An arginine ends the target sequence, offering a long, positively charged side chain and a loop backbone available for hydrogen bonding. It belongs to the HMA domain of heavy metal-associated isoprenylated plant protein 9 from Arabidopsis thaliana, where the site considered here also took in the first strand and part of a helix.

Target sequence: LTTVELSVNMHCQACADQLKKKILKMRGVQTTVTEHTTGKVIVTGTMDAEKLVDYVYRRTKKQAR

The binder was a 122-residue nanobody (VHH), starting from: QVQLQESGGGLVQPGGSLRLSCAASGYPLDRYTNNWVRQAPGEGREWVSGISSDGRVKYYADSVKGRFTIARDNVKNTLYLLMDSLKSDDTAVYYCARATIISTDPRDFDYWGQGTQVTVSS

Structure prediction before any mutation:
């Protein structure tokens, strides 16, 4: 199991809730916590960490470079 | 040239805390993923935690989540591992290592430090 913590810019709680729902559908994801006020997305599971990060960055238009 | 130098290890009681440091020279840490890996006596290498090049992704092995925190100071070009609630199972040599991708597999890491010993004993 791996826990991935991402810092992303989320403008509202509804945005955070929507992202959480989408992440929970990904293969291997066990739990997801999203916090709009801190910008934290915390995901635990057996999922591919690189694919998770890529997905979240595409949804929030942030790129790791 | 490229160099990674760990420090901060030592002997600590169960429940104690330590902060490990990894000073990098020859390249900026924020151009690579940065990782901590540990190796207990008689065991293979176990990936512990990593941080993405831009610092926005931090990831942890289940065995250390909630107890360990990875951090990085780009001004000092230094990687940290803050270890709390240490257990005897955490006894190992801790290495910092870098990669060009997000990975939890130590075989993907291309540069390694020499390691620092952490010993947790009652």
């Amino acid at each position: 199991l791996t826990t991935v913590e991402l810092s992303v810019n989320m403008h509202c709680q509804a945005c955070a809730d929507q992202l959480k729902k989408k992440i929970l559908k990904m293969r291997g994801v066990q739990t997801t916590v999203t916090e709009h006020t801190t910008g934290k997305v915390i995901v635990t599971g057996t999922m591919d960490a690189e694919k998770l990060v890529d997905y979240v960055y595409r949804r929030t238009k942030k790129q790791a470079r | 040239q490229v160099q990674l130098q760990e420090s901060g290890g030592g002997l600590v009681q169960p429940g104690g805390s330590l902060r490990l440091s990894c000073a990098a020279s020859g390249y900026p840490l924020d151009r690579y993923t940065n990782n901590w890996v540990r190796q207990a006596p008689g065991e293979g290498r176990e990936w512990v935690s990593g941080i993405s090049s831009d610092g926005r992704v931090k990831y942890y092995a289940d065995s250390v989540k909630g107890r360990f925190t990875i951090a990085r100071d780009n001004v000092k070009n230094t990687l940290y591992l803050l270890m709390d609630s240490l257990k005897s199972d955490d006894t190992a040599v801790y290495y910092c290592a870098r990669a060009t991708i997000i990975s939890t597999d130590p075989r993907d890491f291309d540069y390694w430090g020499q390691g620092t010993q952490v010993t947790v004993s009652s």

Residues are numbered sequentially along each chain, not by an antibody scheme, and every change was made in the binder. All structures and outcomes reflect how a predictive model saw the interface, and none was measured at the bench. The starting design, the first lead, could not be placed reliably on the target.

## Variant 1: I102L

I102L moved the side-chain branch of Ile102, a CDR3 residue with no assignable contacts. The change was predicted to be tolerated, without gain. Placement remained uncertain, and the starting design was kept.

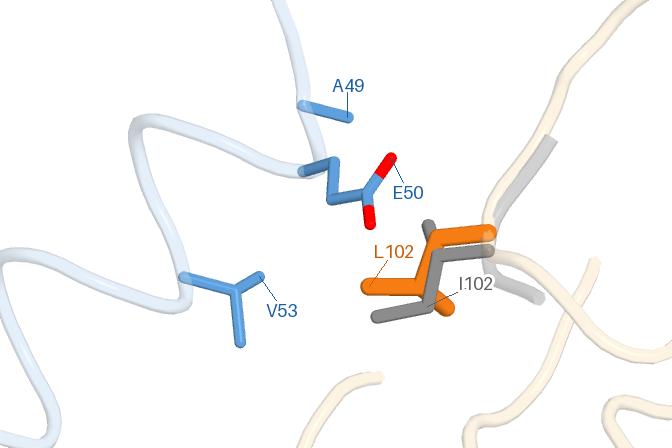
I102L is shown with the old side chain in gray, the new one in orange, and target Ala49, Glu50 and Val53 in blue. The close-ups each come from a single predicted structure, whose polar contacts are dashed; a bond that most other predictions lack is treated as absent in the text.

## Variant 2: D54N, I102L, D108Y

I102L was joined by D54N in CDR2 and D108Y in CDR3, which removed negative charges whose partners were unknown. This variant scored slightly below the current lead. No dependable pose emerged to explain the small loss.

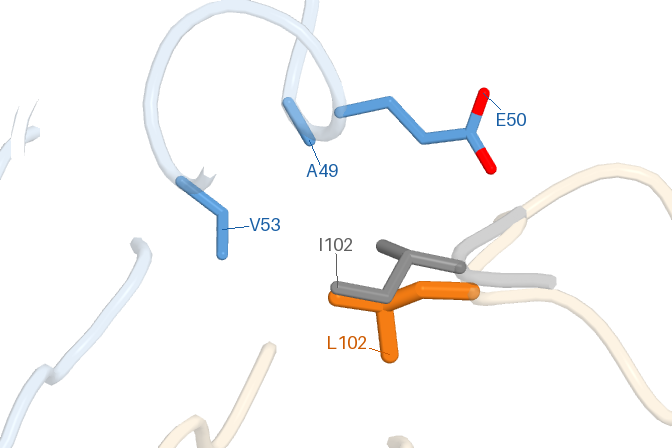
I102L is shown beside target Ala49, Glu50 and Val53.

## Variant 3: T104Q

T104Q exchanged a small CDR3 threonine, with no established contact, for a longer amide. Predicted affinity fell. The loop may have preferred a β-branched residue, but the complex was too uncertain to tell.

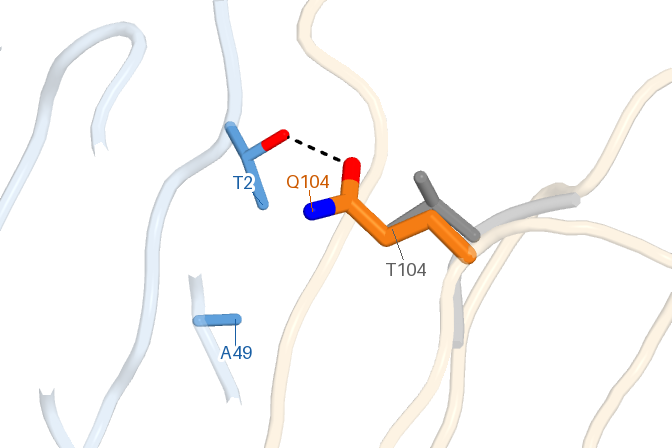
T104Q is shown with target Thr2 and Ala49.

## Variant 4: P28T, R56L, I102L

P28T removed a rigid proline from CDR1, R56L made a charged CDR2 position hydrophobic, and I102L was repeated. None of the old residues had known partners. The variant scored about level with the current lead, still lacked a settled position, and was not retained.

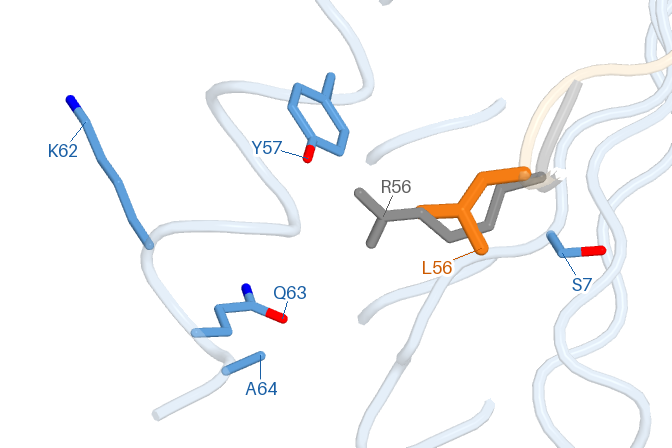
R56L is shown with target Ser7, Tyr57, Lys62, Gln63 and Ala64.

## Variant 5: V57L, K58Y, T104R

V57L and K58Y added bulk to CDR2, while T104R put a positive charge in CDR3, all at positions of undetermined contact. By the model, this variant was less likely to bind. Its placement was unreliable, leaving the cause open.

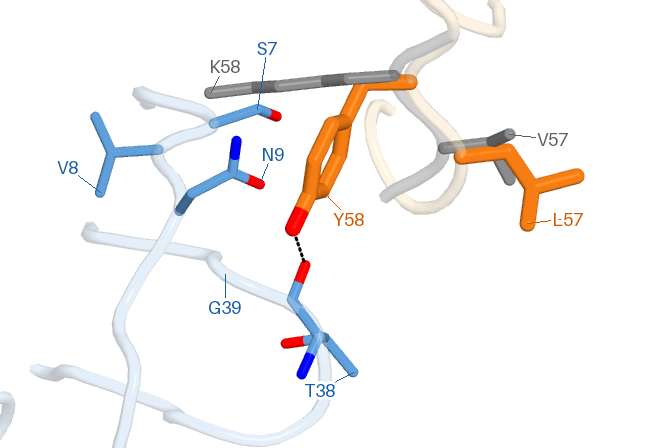
K58Y and V57L are shown near target Ser7, Val8, Asn9, Thr38 and Gly39, with the old binder overlaid on the new pose.

## Variant 6: R56F, K58R, I102F

R56F and I102F introduced aromatic rings, and K58R exchanged one basic residue for another. What the original side chains touched was unresolved. The combination was predicted to be damaging, and it yielded no trustworthy contacts from which to infer why.

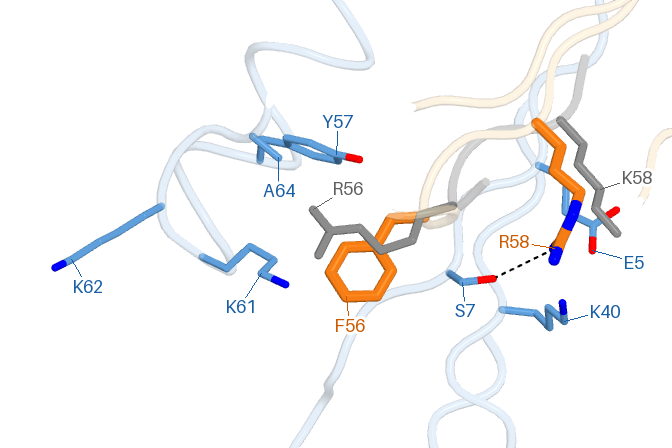
R56F and K58R are shown among target residues including Glu5, Ser7, Tyr57 and Ala64.

## Variant 7: D54N

D54N alone neutralized binder Asp54, which had no defined partner, while preserving its size. The variant scored below the current lead. The amide thus appeared a poor replacement, although no clear interface showed the reason.

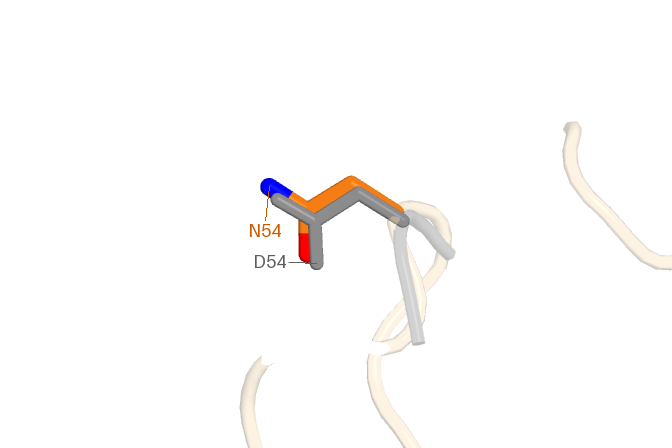
D54N is shown with the old binder overlaid on the new pose and no target residue near enough to draw.

## Variant 8: Y59S

Y59S replaced the aromatic side chain of Tyr59 in CDR2, whose contacts were undefined, with a small polar one. The change was predicted to destabilize the complex. Loss of packing surface was a plausible cause, though the uncertain pose could not confirm it.

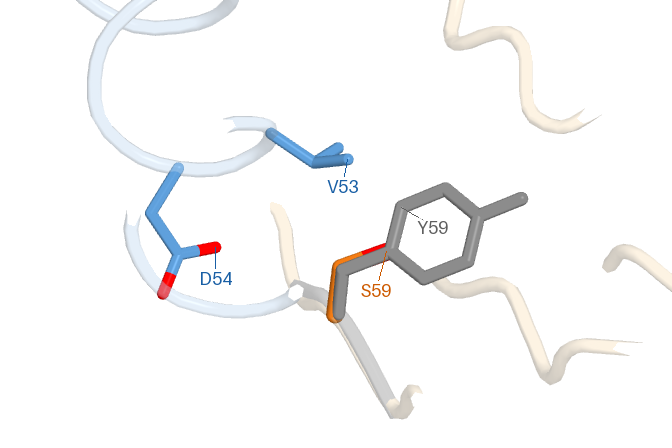
Y59S is shown near target Val53 and Asp54, with the old binder overlaid on the new pose.

## Variant 9: S53W, D54M, R56D

S53W and D54M brought large hydrophobic groups into CDR2, and R56D reversed a charge. The replaced residues had no identifiable partners. Predicted affinity dropped, and with the binder still not reliably placed, no single change could be blamed.

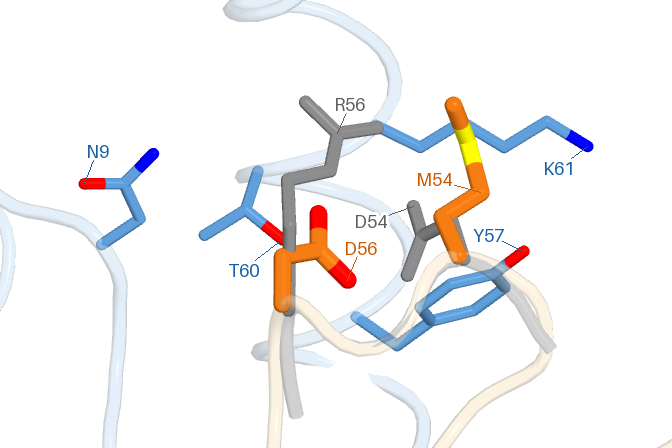
R56D and D54M are shown near target Asn9, Tyr57, Thr60 and Lys61, with the old binder overlaid on the new pose.

## Variant 10: R56L, I101R, I102L

R56L and I102L were combined with I101R, which made a hydrophobic CDR3 position basic. The old residues again had no assignable contacts. Predicted affinity rose, and this variant became the current lead.

The binder now adopted a defined pose. Its Leu56 formed a main-chain hydrogen bond with target Ser7 and rested against Ser7 and Tyr57. On the target helix, binder Arg101 lay against Glu50 and formed a salt bridge with it, while binder Leu102 covered Glu50 and Val53. Charge pairing beside a hydrophobic contact may have helped locate CDR3. The same leucines had brought no gain in variant 4, which pointed toward I101R, but the presence of P28T there prevented a clean attribution.

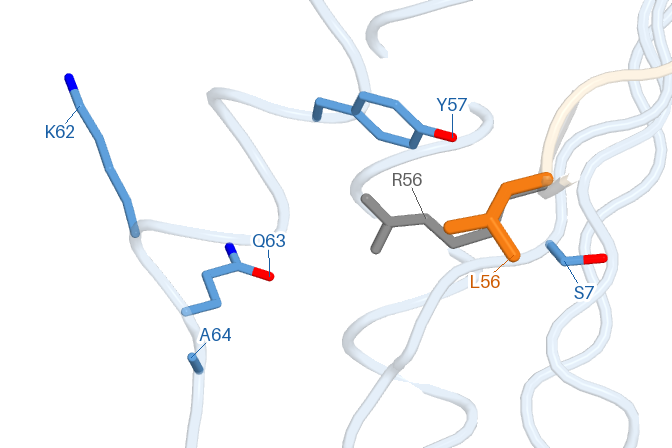
R56L is shown beside target Ser7, Tyr57, Lys62, Gln63 and Ala64.

## Variant 11: Y59W, R101K, T104V

Y59W enlarged a ring lying on target Thr2 and Val4, R101K shortened the salt-bridge partner of target Glu50, and T104V removed a hydroxyl from a residue grazing target Thr2. Together they were predicted to be tolerated but no better, so the current lead stood.

Binder Trp59 retained only Val4, Lys101 touched Glu50 without the salt bridge, and Val104 still grazed Thr2. Elsewhere, binder Asp54 met target Arg65, and binder Leu56 reached target Gln63 and Ala64. These gains may have offset the losses.

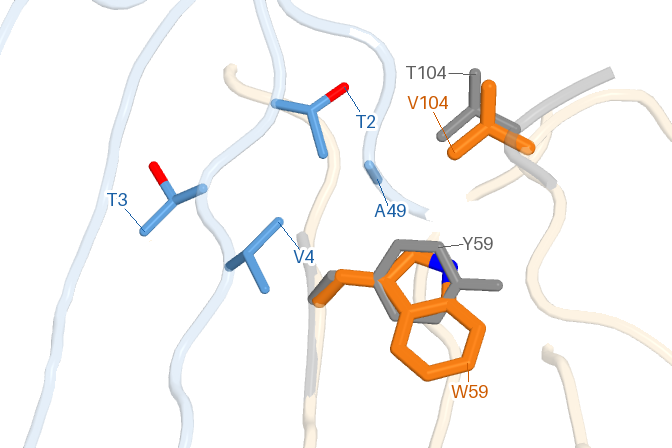
Y59W and T104V are shown with target Thr2, Thr3, Val4 and Ala49.

## Variant 12: S53G, D54S, T100N

S53G and D54S trimmed CDR2, and T100N placed an amide in CDR3. Binder Ser53 and Thr100 had made no persistent contact, and Asp54 had only brushed target Tyr57. The set was predicted to be advantageous and was carried forward.

Binder Gly53 and Ser54 now made main-chain hydrogen bonds with target Arg65, whose backbone also bonded to the side chains of Ser54 and the unchanged Ser52. Binder Asn100 touched Arg65 only lightly. A smaller, more flexible, uncharged turn probably allowed a closer approach to the end of the target chain, although the individual changes were not separated.

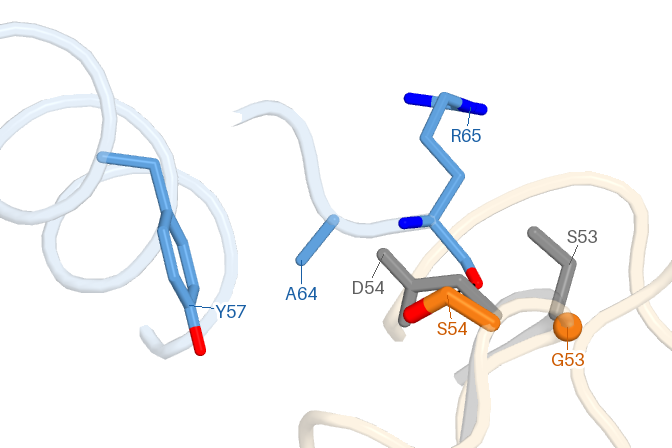
D54S and S53G are shown with target Tyr57, Ala64 and Arg65.

## Variant 13: T33V

T33V swapped a hydroxyl for a methyl group at a CDR1 position that had no lasting contact with the target. The variant scored above the current lead and replaced it.

Val33 made no lasting contact either. Binder Leu102 gained packing against target Ala49 and a backbone hydrogen bond to Glu50, while the Gly53 hydrogen bond and Arg101 salt bridge from the binder disappeared. The benefit was presumably indirect, perhaps arising from how the loops packed together.

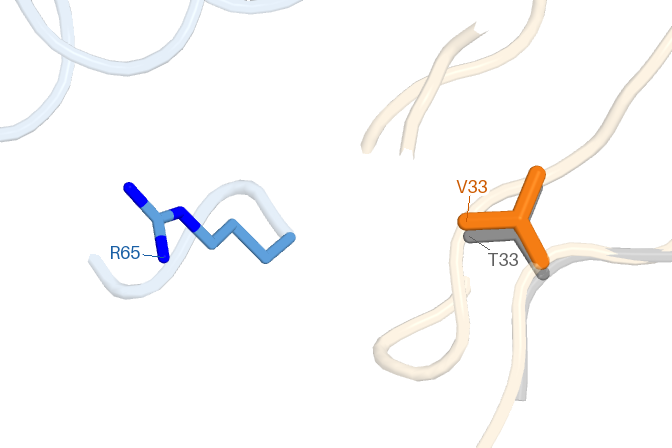
T33V is shown with target Arg65.

## Variant 14: S54A, K58N, R101N

S54A removed the hydroxyl of a serine that lay against target Arg65 and bonded to its backbone. K58N altered a residue paired through its main chain with target Glu5, and R101N shortened one that now only skimmed target Glu50. By the model, this variant was far less likely to bind.

The defined pose was lost. Removal of the serine hydroxyl may have contributed, but so may the simultaneous loss of two positive charges.

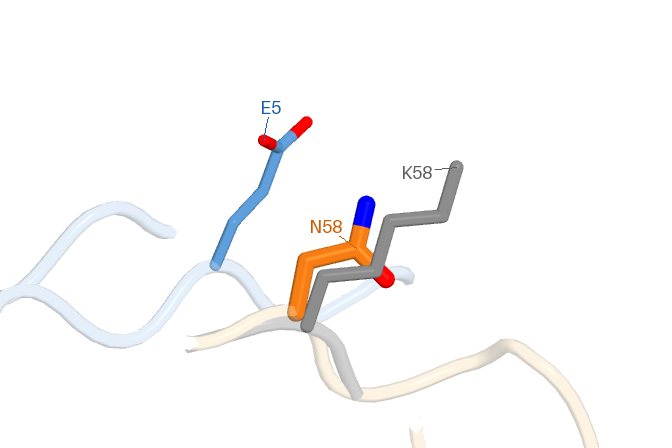
K58N is shown with target Glu5.

## Variant 15: K58N, R101K, L102M

K58N again altered the main-chain partner of target Glu5, and R101K changed the residue skimming Glu50. L102M replaced the leucine seated on target Ala49, Glu50 and Val53. Predicted affinity fell steeply.

Binder Asn58 kept the main-chain bond, and Lys101 settled against Glu50. Met102 preserved the leucine's contacts except that with Ala49. In CDR2, Ser54 lost its hydrogen bonds to target Arg65, although Leu56 now touched that residue. A poorer fit at both the helix and the chain end could explain the decline.

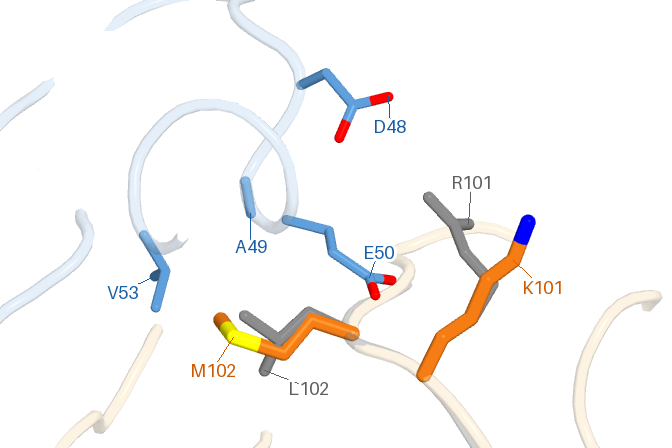
L102M and R101K are shown with target Asp48, Ala49, Glu50 and Val53.

## Variant 16: S52G, L56R, R101G

S52G deleted a hydroxyl bonded to the backbone of target Ala64 and Arg65. L56R restored arginine at the position paired with target Ser7, and R101G removed the side chain near target Glu50. These changes were predicted to destabilize the complex severely.

Binder Gly52 had no stable contact, Arg56 held on to Ser7 and reached target Tyr57, and Gly101 grazed Glu50. Binder Ser54 lost its bonds to Arg65, and Leu102 left Ala49. A new hydrogen bond from binder Lys65 to target Thr44 apparently did not compensate. As in variant 15, loosening at the chain end and helix was a likely cause.

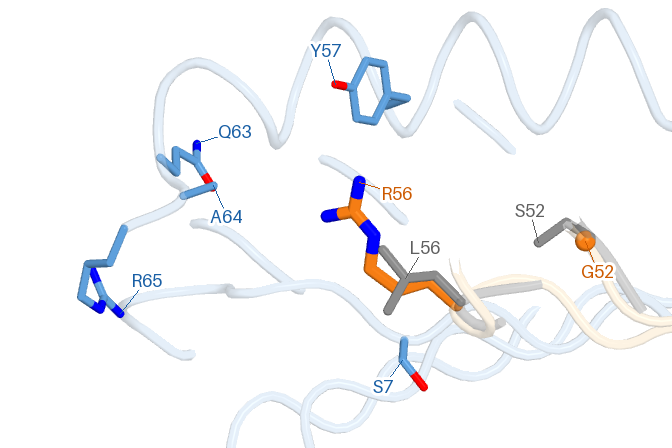
L56R and S52G are shown with target Ser7, Tyr57, Gln63, Ala64 and Arg65.

## The resulting design and the preferences of the site

Variant 13 was the best overall. Carrying T33V, S53G, D54S, R56L, T100N, I101R and I102L, it scored far above the starting design, and its interface was predicted with moderate confidence.

Final sequence: QVQLQESGGGLVQPGGSLRLSCAASGYPLDRYVNNWVRQAPGEGREWVSGISGSGLVKYYADSVKGRFTIARDNVKNTLYLLMDSLKSDDTAVYYCARANRLSTDPRDFDYWGQGTQVTVSS

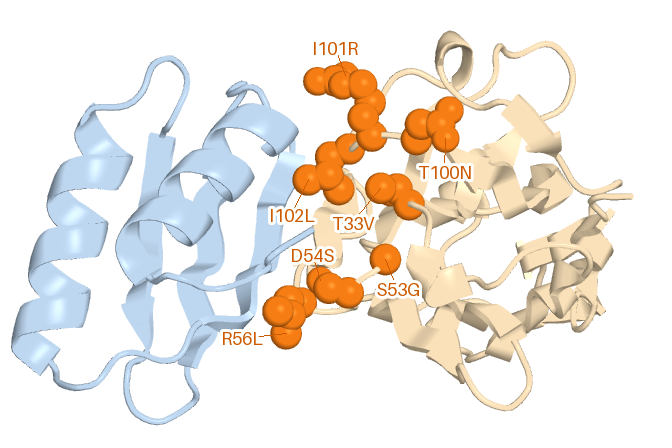
The final complex is shown with the target in pale blue, the binder in pale orange, and side chains that differ from the start as orange spheres.

The predictions favored a binder that paired its main chain with the target's opening segment. Binder Leu56, Lys58, Tyr60 and Asp62 bonded in this way to target Ser7, Glu5, Thr3 and Leu1, respectively. Hydrophobic and aromatic side chains flanked this seam, with binder Val57 on target Leu6 and Val53, Tyr59 on Thr2 and Val4, and framework Trp47 on Thr2. At binder position 59, tryptophan was tolerated in combination, whereas serine was unfavorable in the starting design.

Near target Ala64 and Arg65, the model favored small hydroxyl-bearing residues at binder positions 52 and 54, with glycine between them. Against the helix it favored leucine at 102, accompanied by arginine at 101, whose salt bridge appeared dispensable. Valine at 33 helped without a direct contact. The predictions argued most strongly against combinations that removed either serine or shortened Lys58, although each of these also replaced Arg101 and none isolated a cause. What the largest predicted losses shared, and so the feature most worth avoiding, was the loss of defined hydrogen bonding between binder position 54 and the backbone of the target's terminal arginine.